# An antibody Fv at the surface of a Vibrio acetyltransferase

The target, an acetyltransferase from Vibrio: MTNFKHDEDQGRYQVEVAPNQWAHLDYSAQGEVLAITHTFVPDELRGQGCGKVLMETVLKDMEASGKKVKPICSYAVVYLQRQTQWQHLLAN

The starting antibody Fv: VH: QVQLVQSGAEVKKPGASVKVSCKASGYTFTNAEINWVRQATGQGLEWMGWIDLDSGGTGYAQKFQGRVTMTRNTSISTAYMELSSLRSEDTAVYYCARLDLDDFPLSLKYWGQGTTVTVSS VL: QSVLTQPPSVSAAPGQKVTISCSGSSSNIGYFGVSWYQQLPGTAPKLLIYDNNKRPSGIPDRFSGSKSGTSATLGITGLQTGDEADYYCGTWDSELGPAIVFGGGTKLTVL

Predicted complex (target, then binder):
Amino acid sequence: MTNFKHDEDQGRYQVEVAPNQWAHLDYSAQGEVLAITHTFVPDELRGQGCGKVLMETVLKDMEASGKKVKPICSYAVVYLQRQTQWQHLLAN
Amino acid sequence: QVQLVQSGAEVKKPGASVKVSCKASGYTFTNAEINWVRQATGQGLEWMGWIDLDSGGTGYAQKFQGRVTMTRNTSISTAYMELSSLRSEDTAVYYCARLDLDDFPLSLKYWGQGTTVTVSS
Amino acid sequence: QSVLTQPPSVSAAPGQKVTISCSGSSSNIGYFGVSWYQQLPGTAPKLLIYDNNKRPSGIPDRFSGSKSGTSATLGITGLQTGDEADYYCGTWDSELGPAIVFGGGTKLTVL
Repeated sequence: MTNFKHDEDQGRYQVEVAPNQWAHLDYSAQGEVLAITHTFVPDELRGQGCGKVLMETVLKDMEASGKKVKPICSYAVVYLQRQTQWQHLLAN
Repeated sequence: QVQLVQSGAEVKKPGASVKVSCKASGYTFTNAEINWVRQATGQGLEWMGWIDLDSGGTGYAQKFQGRVTMTRNTSISTAYMELSSLRSEDTAVYYCARLDLDDFPLSLKYWGQGTTVTVSS
Repeated sequence: QSVLTQPPSVSAAPGQKVTISCSGSSSNIGYFGVSWYQQLPGTAPKLLIYDNNKRPSGIPDRFSGSKSGTSATLGITGLQTGDEADYYCGTWDSELGPAIVFGGGTKLTVL
């Protein structure tokens, strides 16, 4: 399992995408809908698939928590449109 | 070092099919996409579609829907693009390009050398 | 033909500066980050700029990018004869699926 931390008060996931290397995802919550507003991967890790590790880890936790997802940032929009296995989480 | 090495040039007759390969080295083959882009002589770049190297999921540009099939074989780190019912306007150089789905938008950093496909009667 | 519009050609003398424009819409440049690619004759495209203004490792800082509204611009200063190439902008387009869309290309001549 990928190590992660979820700060629900601040609406942030932090994911260990490589040993001692952390990415994060920010969201705002309205009830059961989590709007993904930002994603960050350290620049030195770009090109290594770390963004996919981040998204898969966070979406899995949001699903397990019974949440729906609204992609706001452009990366999340593309990811959820192309990764059809997650489209059941989309809020409309 | 990330490298994408494509199969050699092909000459085909109209109505035939072509299958271009794209072998990856220097990184984990999965955790990324391969996107296929073609370029006719003297023309611009035309996106054809993508394959997720993990799931094998695909999406194709509307123009190619029904004629293109993208596959991969993870045991030999190779992606494939097959185009059927070839026409003369399919004559082009076909490129594979790797996309890492990081937290930033589109960046096609790694490209194969290109495969020339000539369709002539 | 191209979803993104670029001028077909630009030219300038060695040492000069050029800019190359890329015009799109709210479903592409207006929403997603823009990347720029250099294609030297007979070679594959090479990434110069991603996310509007970021350079991958190995790209000199005389290449720059910017975006305003639905338009993007590639800037090249200190022009060299080796910069003669075709240049393409690219981005996502949400109304096409999403799809990757490219500009029609701009031929740079250094004279």

The site includes a target helix carrying Tyr75, Val78 and Arg82, a loop running through Arg46 and Gly47 into another helix at Lys52, and a strand at Thr39 and Phe40. Binder residues are always marked heavy or light, and numbering is sequential along each chain.

Every structure and every effect on binding here is computed, not measured. Each design is compared with the parent sequence, meaning the best one so far.

## The Val78 helix and the Lys52 edge

Here's the takeaway for light W92F: predicted binding improves. In CDR-L3, the tryptophan rests against target Val78 and Arg82, while phenylalanine keeps only Val78. Elsewhere, heavy Asp102 gains hydrogen bonds to the backbone of target Gln48 and Gly49, so the smaller ring may let the binder settle differently. This design becomes the parent sequence.

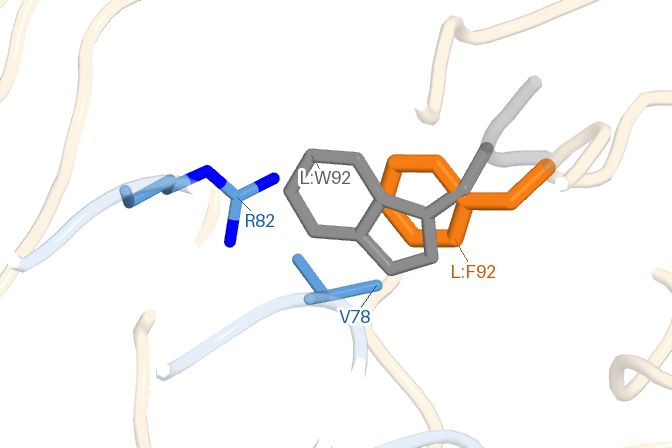
Light W92F beside target Val78 and Arg82, with the old side chain gray, the new one orange and target residues blue. Dashes in these pictures mark polar contacts in a single prediction; the description keeps to bonds found in a majority of the models.

Heavy D52G + D102H, applied to this binder, yields about the same predicted binding. Heavy position 52, in CDR-H2, loses its hydrogen bond to target Gln83. In CDR-H3, the histidine trades aspartate's hydrogen bonds with the target loop for a backbone bond to Gly51 and contact with Lys52. Gains and losses may cancel, and the parent sequence stays.

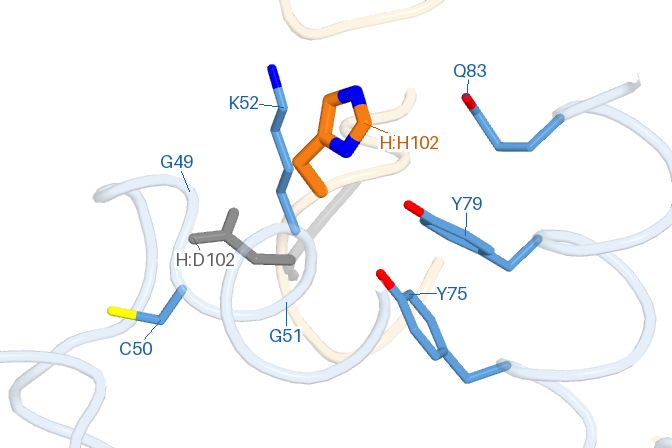
Heavy D102H beside target Gly49, Cys50, Gly51 and Lys52.

Light F92N is predicted to leave the binder holding the target less tightly. Asparagine still touches target Val78, but a small polar amide is probably a poorer partner for valine than an aromatic ring. CDR-H3 also loses hydrogen bonds to target Arg46 and Gly47. Phenylalanine stays.

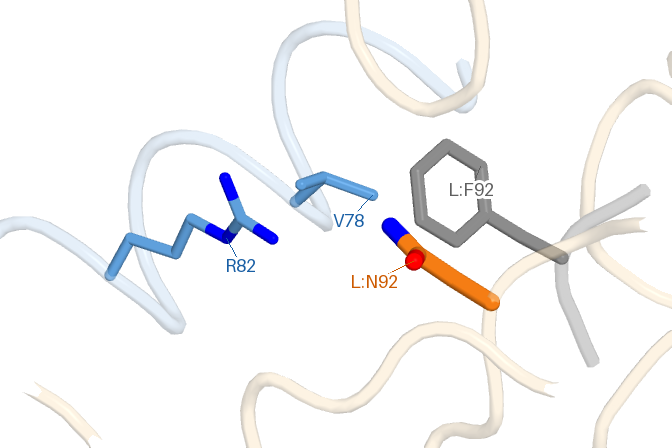
Light F92N with target Val78 and Arg82.

With heavy D54Q, the binder is expected to hold the target about as firmly. The CDR-H2 salt bridge to target Lys52 becomes a hydrogen bond, suggesting that a neutral polar partner can serve this lysine too. The replacement is not kept.

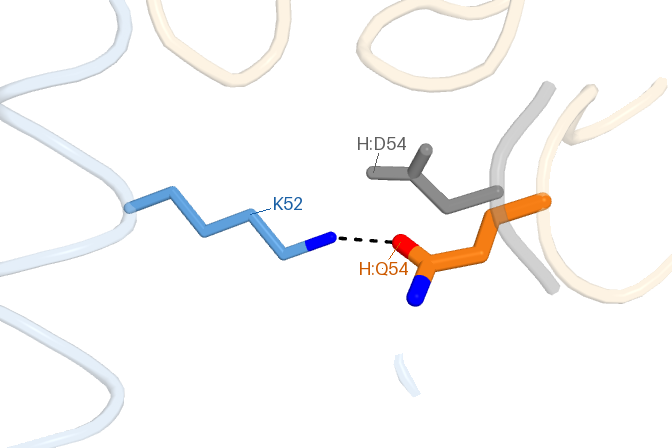
Heavy D54Q next to target Lys52.

The heavy F104L + light F32P design falls far short of the parent sequence in predicted binding. The leucine, in CDR-H3, keeps target Tyr75 and reaches Thr39, but a backbone hydrogen bond to Arg46 goes. In CDR-L1, proline gives up the ring's contacts with target Ser74 and Val78 and may also constrain the loop. This design alone cannot separate the two effects.

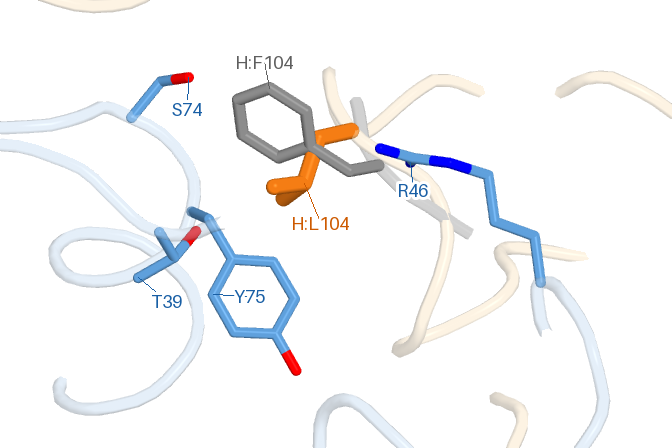
Heavy F104L among target Thr39, Arg46, Ser74 and Tyr75.

Should heavy E33W + D52S be made, recognition of the target is predicted to deteriorate. The tryptophan in CDR-H1 spreads over target Val78, Tyr79, Arg82 and Gln83, and the serine preserves a hydrogen bond to Gln83. However, the salt bridge from heavy Glu33 to target Arg82 disappears. Broader packing may not make up for that charge pairing, and neither replacement is kept.

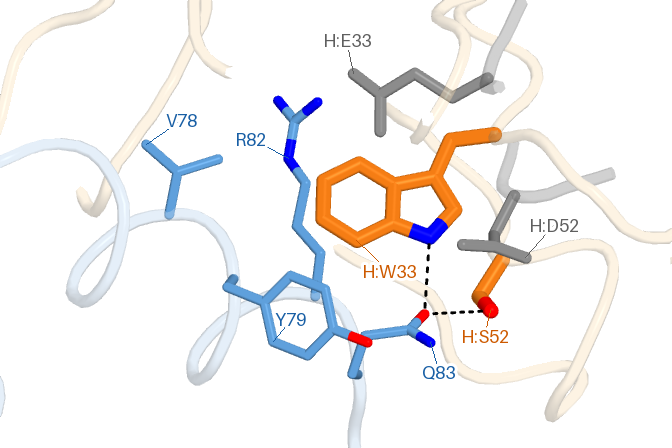
Heavy E33W + D52S against target Val78, Tyr79, Arg82 and Gln83.

## CDR-H3 and its neighbors along the strand and loop

The takeaway for heavy D54E + D102G is that computed binding improves. Glutamate maintains the salt bridge to target Lys52. Glycine gives up aspartate's side-chain contacts and bonds backbone to backbone with target Gly51 and Lys52, perhaps because it can nestle against the start of that helix. Neither replacement can take sole credit, and both enter the parent sequence.

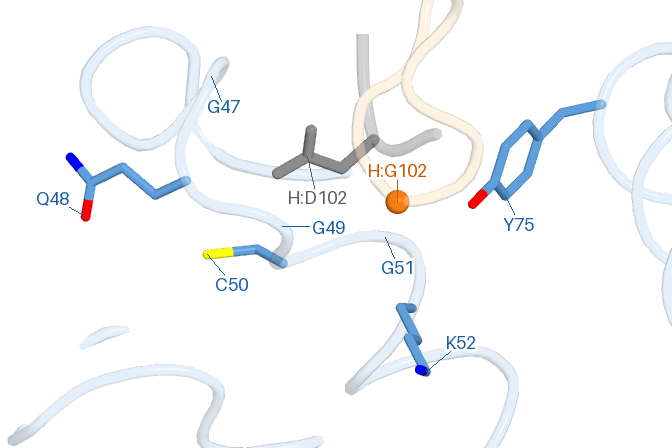
Heavy D102G along the target stretch from Gly47 to Lys52.

Heavy F104L, applied alone to this binder, yields a tighter predicted complex and is carried forward. Like the ring before it, leucine lies against target Thr39, Phe40, Val41 and Tyr75. Heavy Ser107 and light Tyr50 gain hydrogen bonds to target Arg46, and light Lys54 pairs with target Asp43. This casts suspicion on light F32P in the earlier pair, although the parent sequence has changed since.

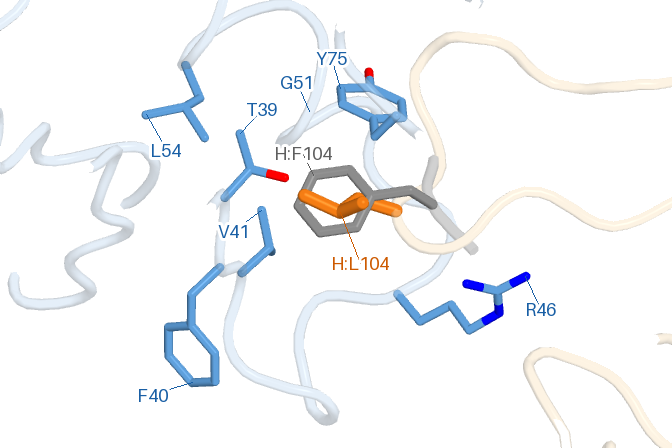
Heavy F104L with target Thr39, Phe40, Val41, Arg46 and Tyr75.

Heavy N31D + light F32I is expected to leave the binder attached far less tightly. Heavy Asn31 in CDR-H1 leans on target Lys52, and light Phe32 on target Ser74; their replacements only graze those partners. An acid near a lysine looks attractive, yet no salt bridge appears. Light Lys54 also loses its pairing with target Asp43, and the design is dropped.

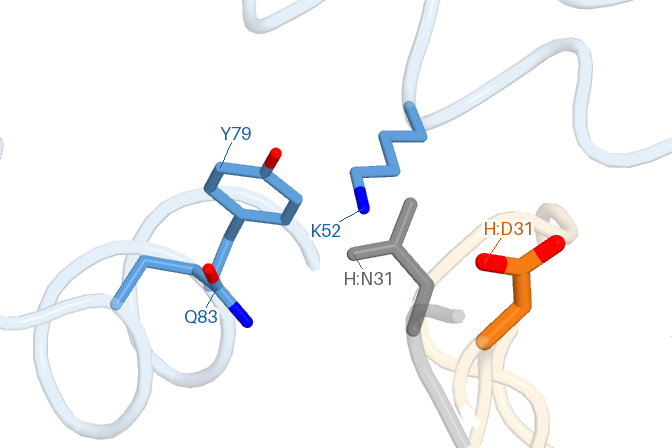
Heavy N31D near target Lys52, Tyr79 and Gln83.

With heavy G102H + L104Y, the modelled binder holds the target far less firmly. The pose shifts: histidine takes over the leucine's patch on target Thr39, Phe40, Val41 and Tyr75, and tyrosine ends up against Arg46. Heavy Pro105 and Ser107 lose their hydrogen bonds to that arginine. The added bulk seems incompatible with the parent sequence's loop arrangement.

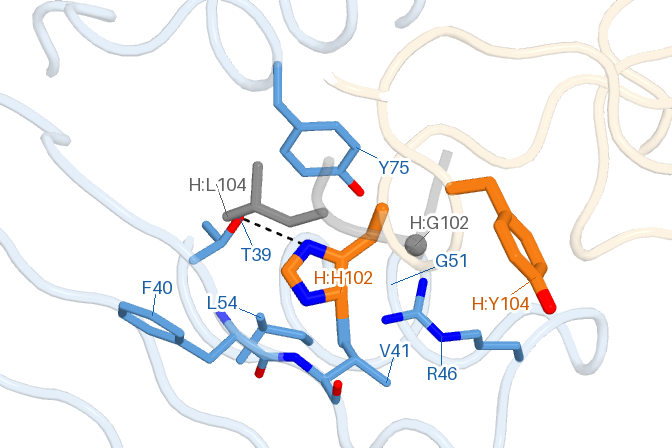
Heavy G102H + L104Y near target Thr39, Phe40, Val41, Arg46 and Tyr75, with the old binder laid onto the new pose.

The heavy D52S + L104Y design's predicted binding underperforms the parent sequence by a wide margin. Serine has no lasting target contact, though the aspartate only brushed Gln83. Tyrosine abandons the leucine's patch and scarcely reaches target Arg46. Since phenylalanine can occupy that patch, tyrosine's hydroxyl may be the obstacle, but this pair does not isolate it.

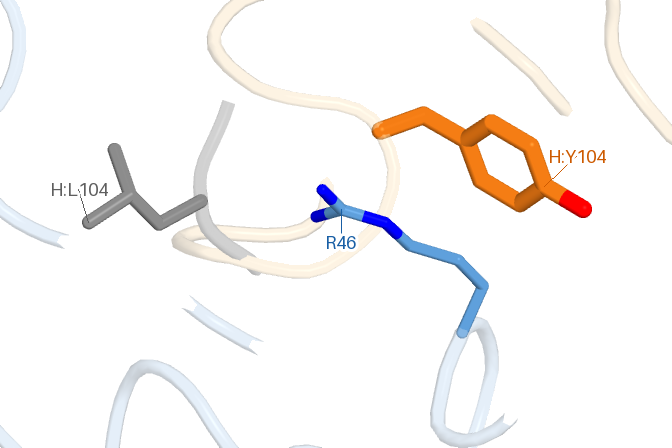
Heavy L104Y near target Arg46, with the old binder laid onto the new pose.

## Around Arg46 and Gly51

Should heavy S107T + light E95A be made, predicted recognition continues essentially unaltered. Threonine loses the serine's hydrogen bond to target Arg46, while light position 95 in CDR-L3 has no consistent contact either way. That bond may be dispensable, or offset by a new contact between light Tyr31 and target Ser74. The parent sequence stays.

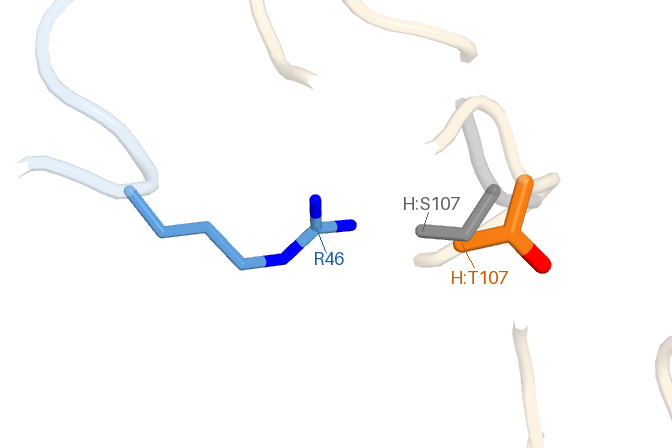
Heavy S107T beside target Arg46.

For heavy D103W, the takeaway is that predicted binding deteriorates sharply. The aspartate sits against target Arg46 and hydrogen-bonds to the Gly47 backbone. Tryptophan touches target Asp43, Leu45 and Arg46 but lacks that bond, and heavy Pro105 and Ser107 lose theirs to the arginine. A compact acid appears to suit this loop better than a broad ring.

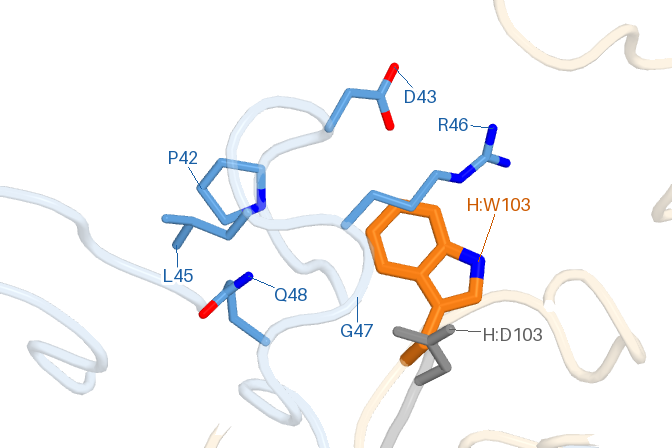
Heavy D103W with target Asp43, Leu45, Arg46 and Gly47.

Heavy G102H, applied by itself, yields a looser predicted binder. The backbone bonds to target Cys50 and Gly51 survive, and histidine adds contacts with Gly49 and Lys52. But heavy Asn31 comes away from target Lys52, and heavy Leu104 from target Phe40. A side chain here may unsettle its neighbors, so glycine stays.

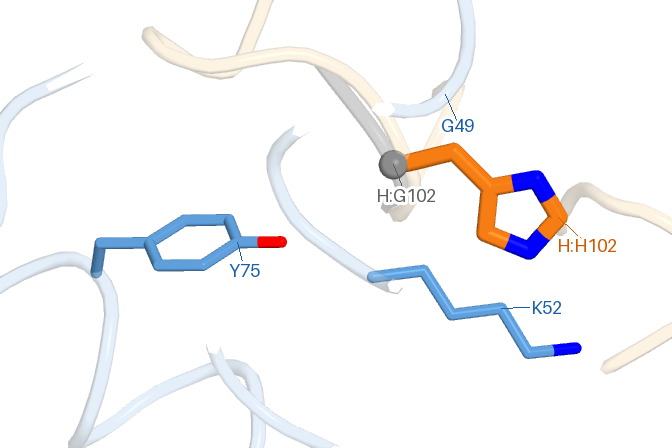
Heavy G102H among target Gly49, Lys52 and Tyr75.

Heavy D103Y is predicted to leave the binder gripping the target much less tightly. Tyrosine still meets target Arg46 but loses the bond to Gly47, and heavy Leu104 slips off target Phe40 and Val41. As with tryptophan, the likely cost combines lost charge, a lost hydrogen bond and a disturbed loop.

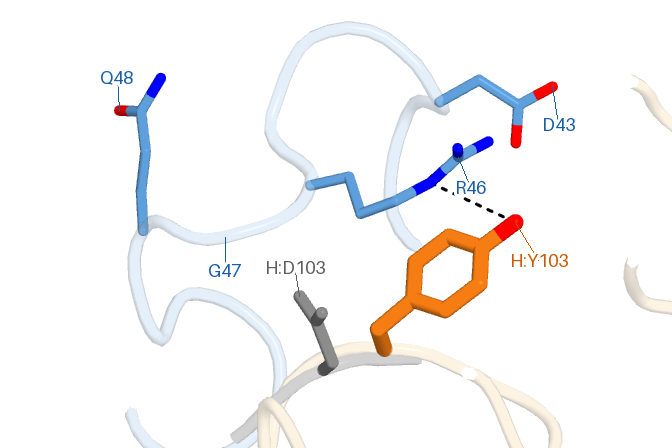
Heavy D103Y beside target Asp43, Arg46, Gly47 and Gln48.

## The Arg82 helix and the loops facing it

With heavy L101I + P105L, both in CDR-H3, the binder is expected to hold the target less firmly. Isoleucine keeps the backbone bond to target Tyr75 and adds contact with Val78 and Tyr79. The new leucine loses proline's backbone bond to target Arg46, which also parts from heavy Ser107 and light Tyr50. Proline's rigidity may organize this region, though either replacement could be responsible. Neither is kept.

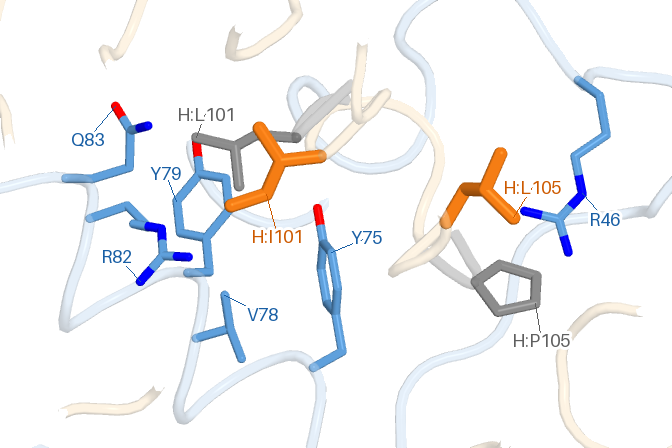
Heavy L101I + P105L with target Arg46, Tyr75, Val78, Tyr79 and Arg82.

The heavy D52N + light P98L design outperforms the parent sequence in computed binding. Where aspartate only brushes target Gln83, asparagine hydrogen-bonds to it and to the Arg82 backbone, plausibly because an amide can donate as well as accept. In CDR-L3, leucine retains proline's contacts with target Gln81 and Arg82 and reaches the hydrophobic Val77. Either could help, and both are carried forward.

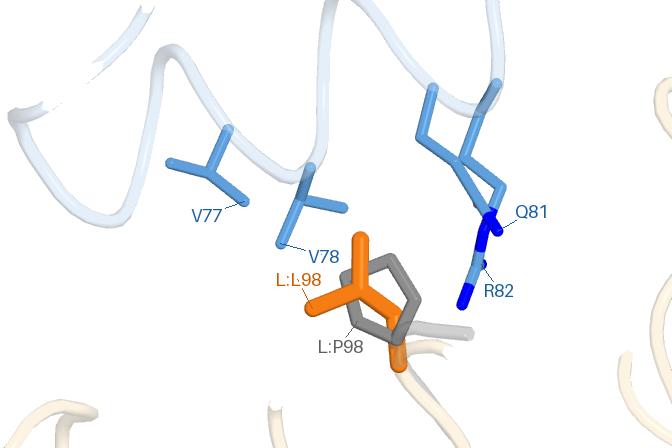
Light P98L against target Val77, Val78, Gln81 and Arg82.

Should heavy G102N + light F92H be made, recognition is predicted to deteriorate greatly. Asparagine adds contacts with target Gly49 and Lys52, and histidine still touches Val78, so the local contacts hardly explain the drop. Farther off, heavy Asn52 loses its bonds to target Arg82 and Gln83, and light Gly97 its bond to target Gln81. The parent sequence stays.

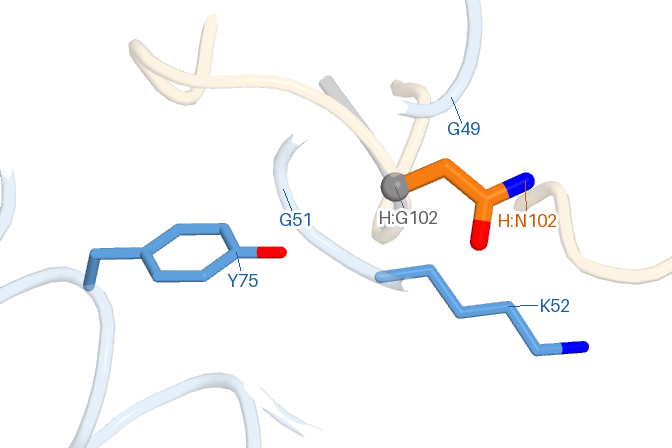
Heavy G102N near target Gly49, Gly51, Lys52 and Tyr75.

## The whole interface

The best design carries heavy D52N + D54E + D102G + F104L and light W92F + P98L, and it is predicted to bind far better than the start.

Its sequence: VH: QVQLVQSGAEVKKPGASVKVSCKASGYTFTNAEINWVRQATGQGLEWMGWINLESGGTGYAQKFQGRVTMTRNTSISTAYMELSSLRSEDTAVYYCARLDLGDLPLSLKYWGQGTTVTVSS VL: QSVLTQPPSVSAAPGQKVTISCSGSSSNIGYFGVSWYQQLPGTAPKLLIYDNNKRPSGIPDRFSGSKSGTSATLGITGLQTGDEADYYCGTFDSELGLAIVFGGGTKLTVL

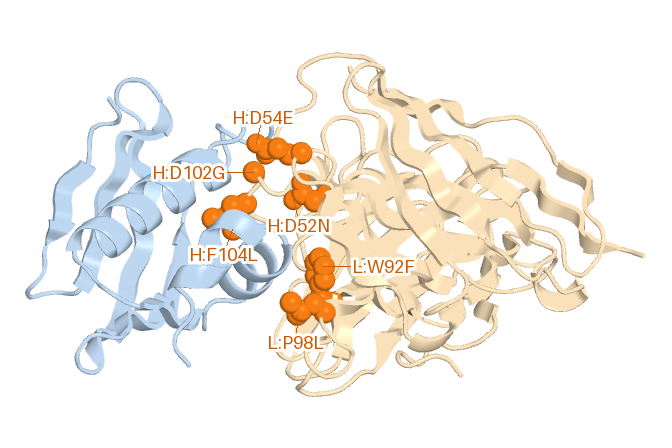
The whole final complex, with the target pale blue, the binder pale orange and side chains that differ from the start as orange spheres.

The predictions favor a CDR-H3 that fits closely without extra bulk. Heavy Leu101 and Leu106 lie on the target's Tyr75 helix, and glycine at heavy 102 meets the backbone of target Gly51. Heavy 103 does best as aspartate beside target Arg46 and Gly47, and heavy 104 as leucine against target Thr39, Phe40, Val41 and Tyr75. Heavy Pro105 supplies a backbone bond to target Arg46.

Along target Val77 and Val78, they favor hydrophobic partners: phenylalanine at light 92 and, on evidence from paired replacements, phenylalanine at light 32 and leucine at light 98. Polar partners complete the site, with heavy Glu33 on target Arg82, heavy Asn52 on target Gln83, and heavy Asn31 plus an acid or amide at heavy 54 on target Lys52.

The predictions argue against aromatic rings at heavy 103, histidine in place of heavy Gly102, and asparagine at light 92. Tyrosine at heavy 104 is also suspect, though it appears only in pairs. Above all, they disfavor replacements that gain local packing while pulling neighboring residues off the target.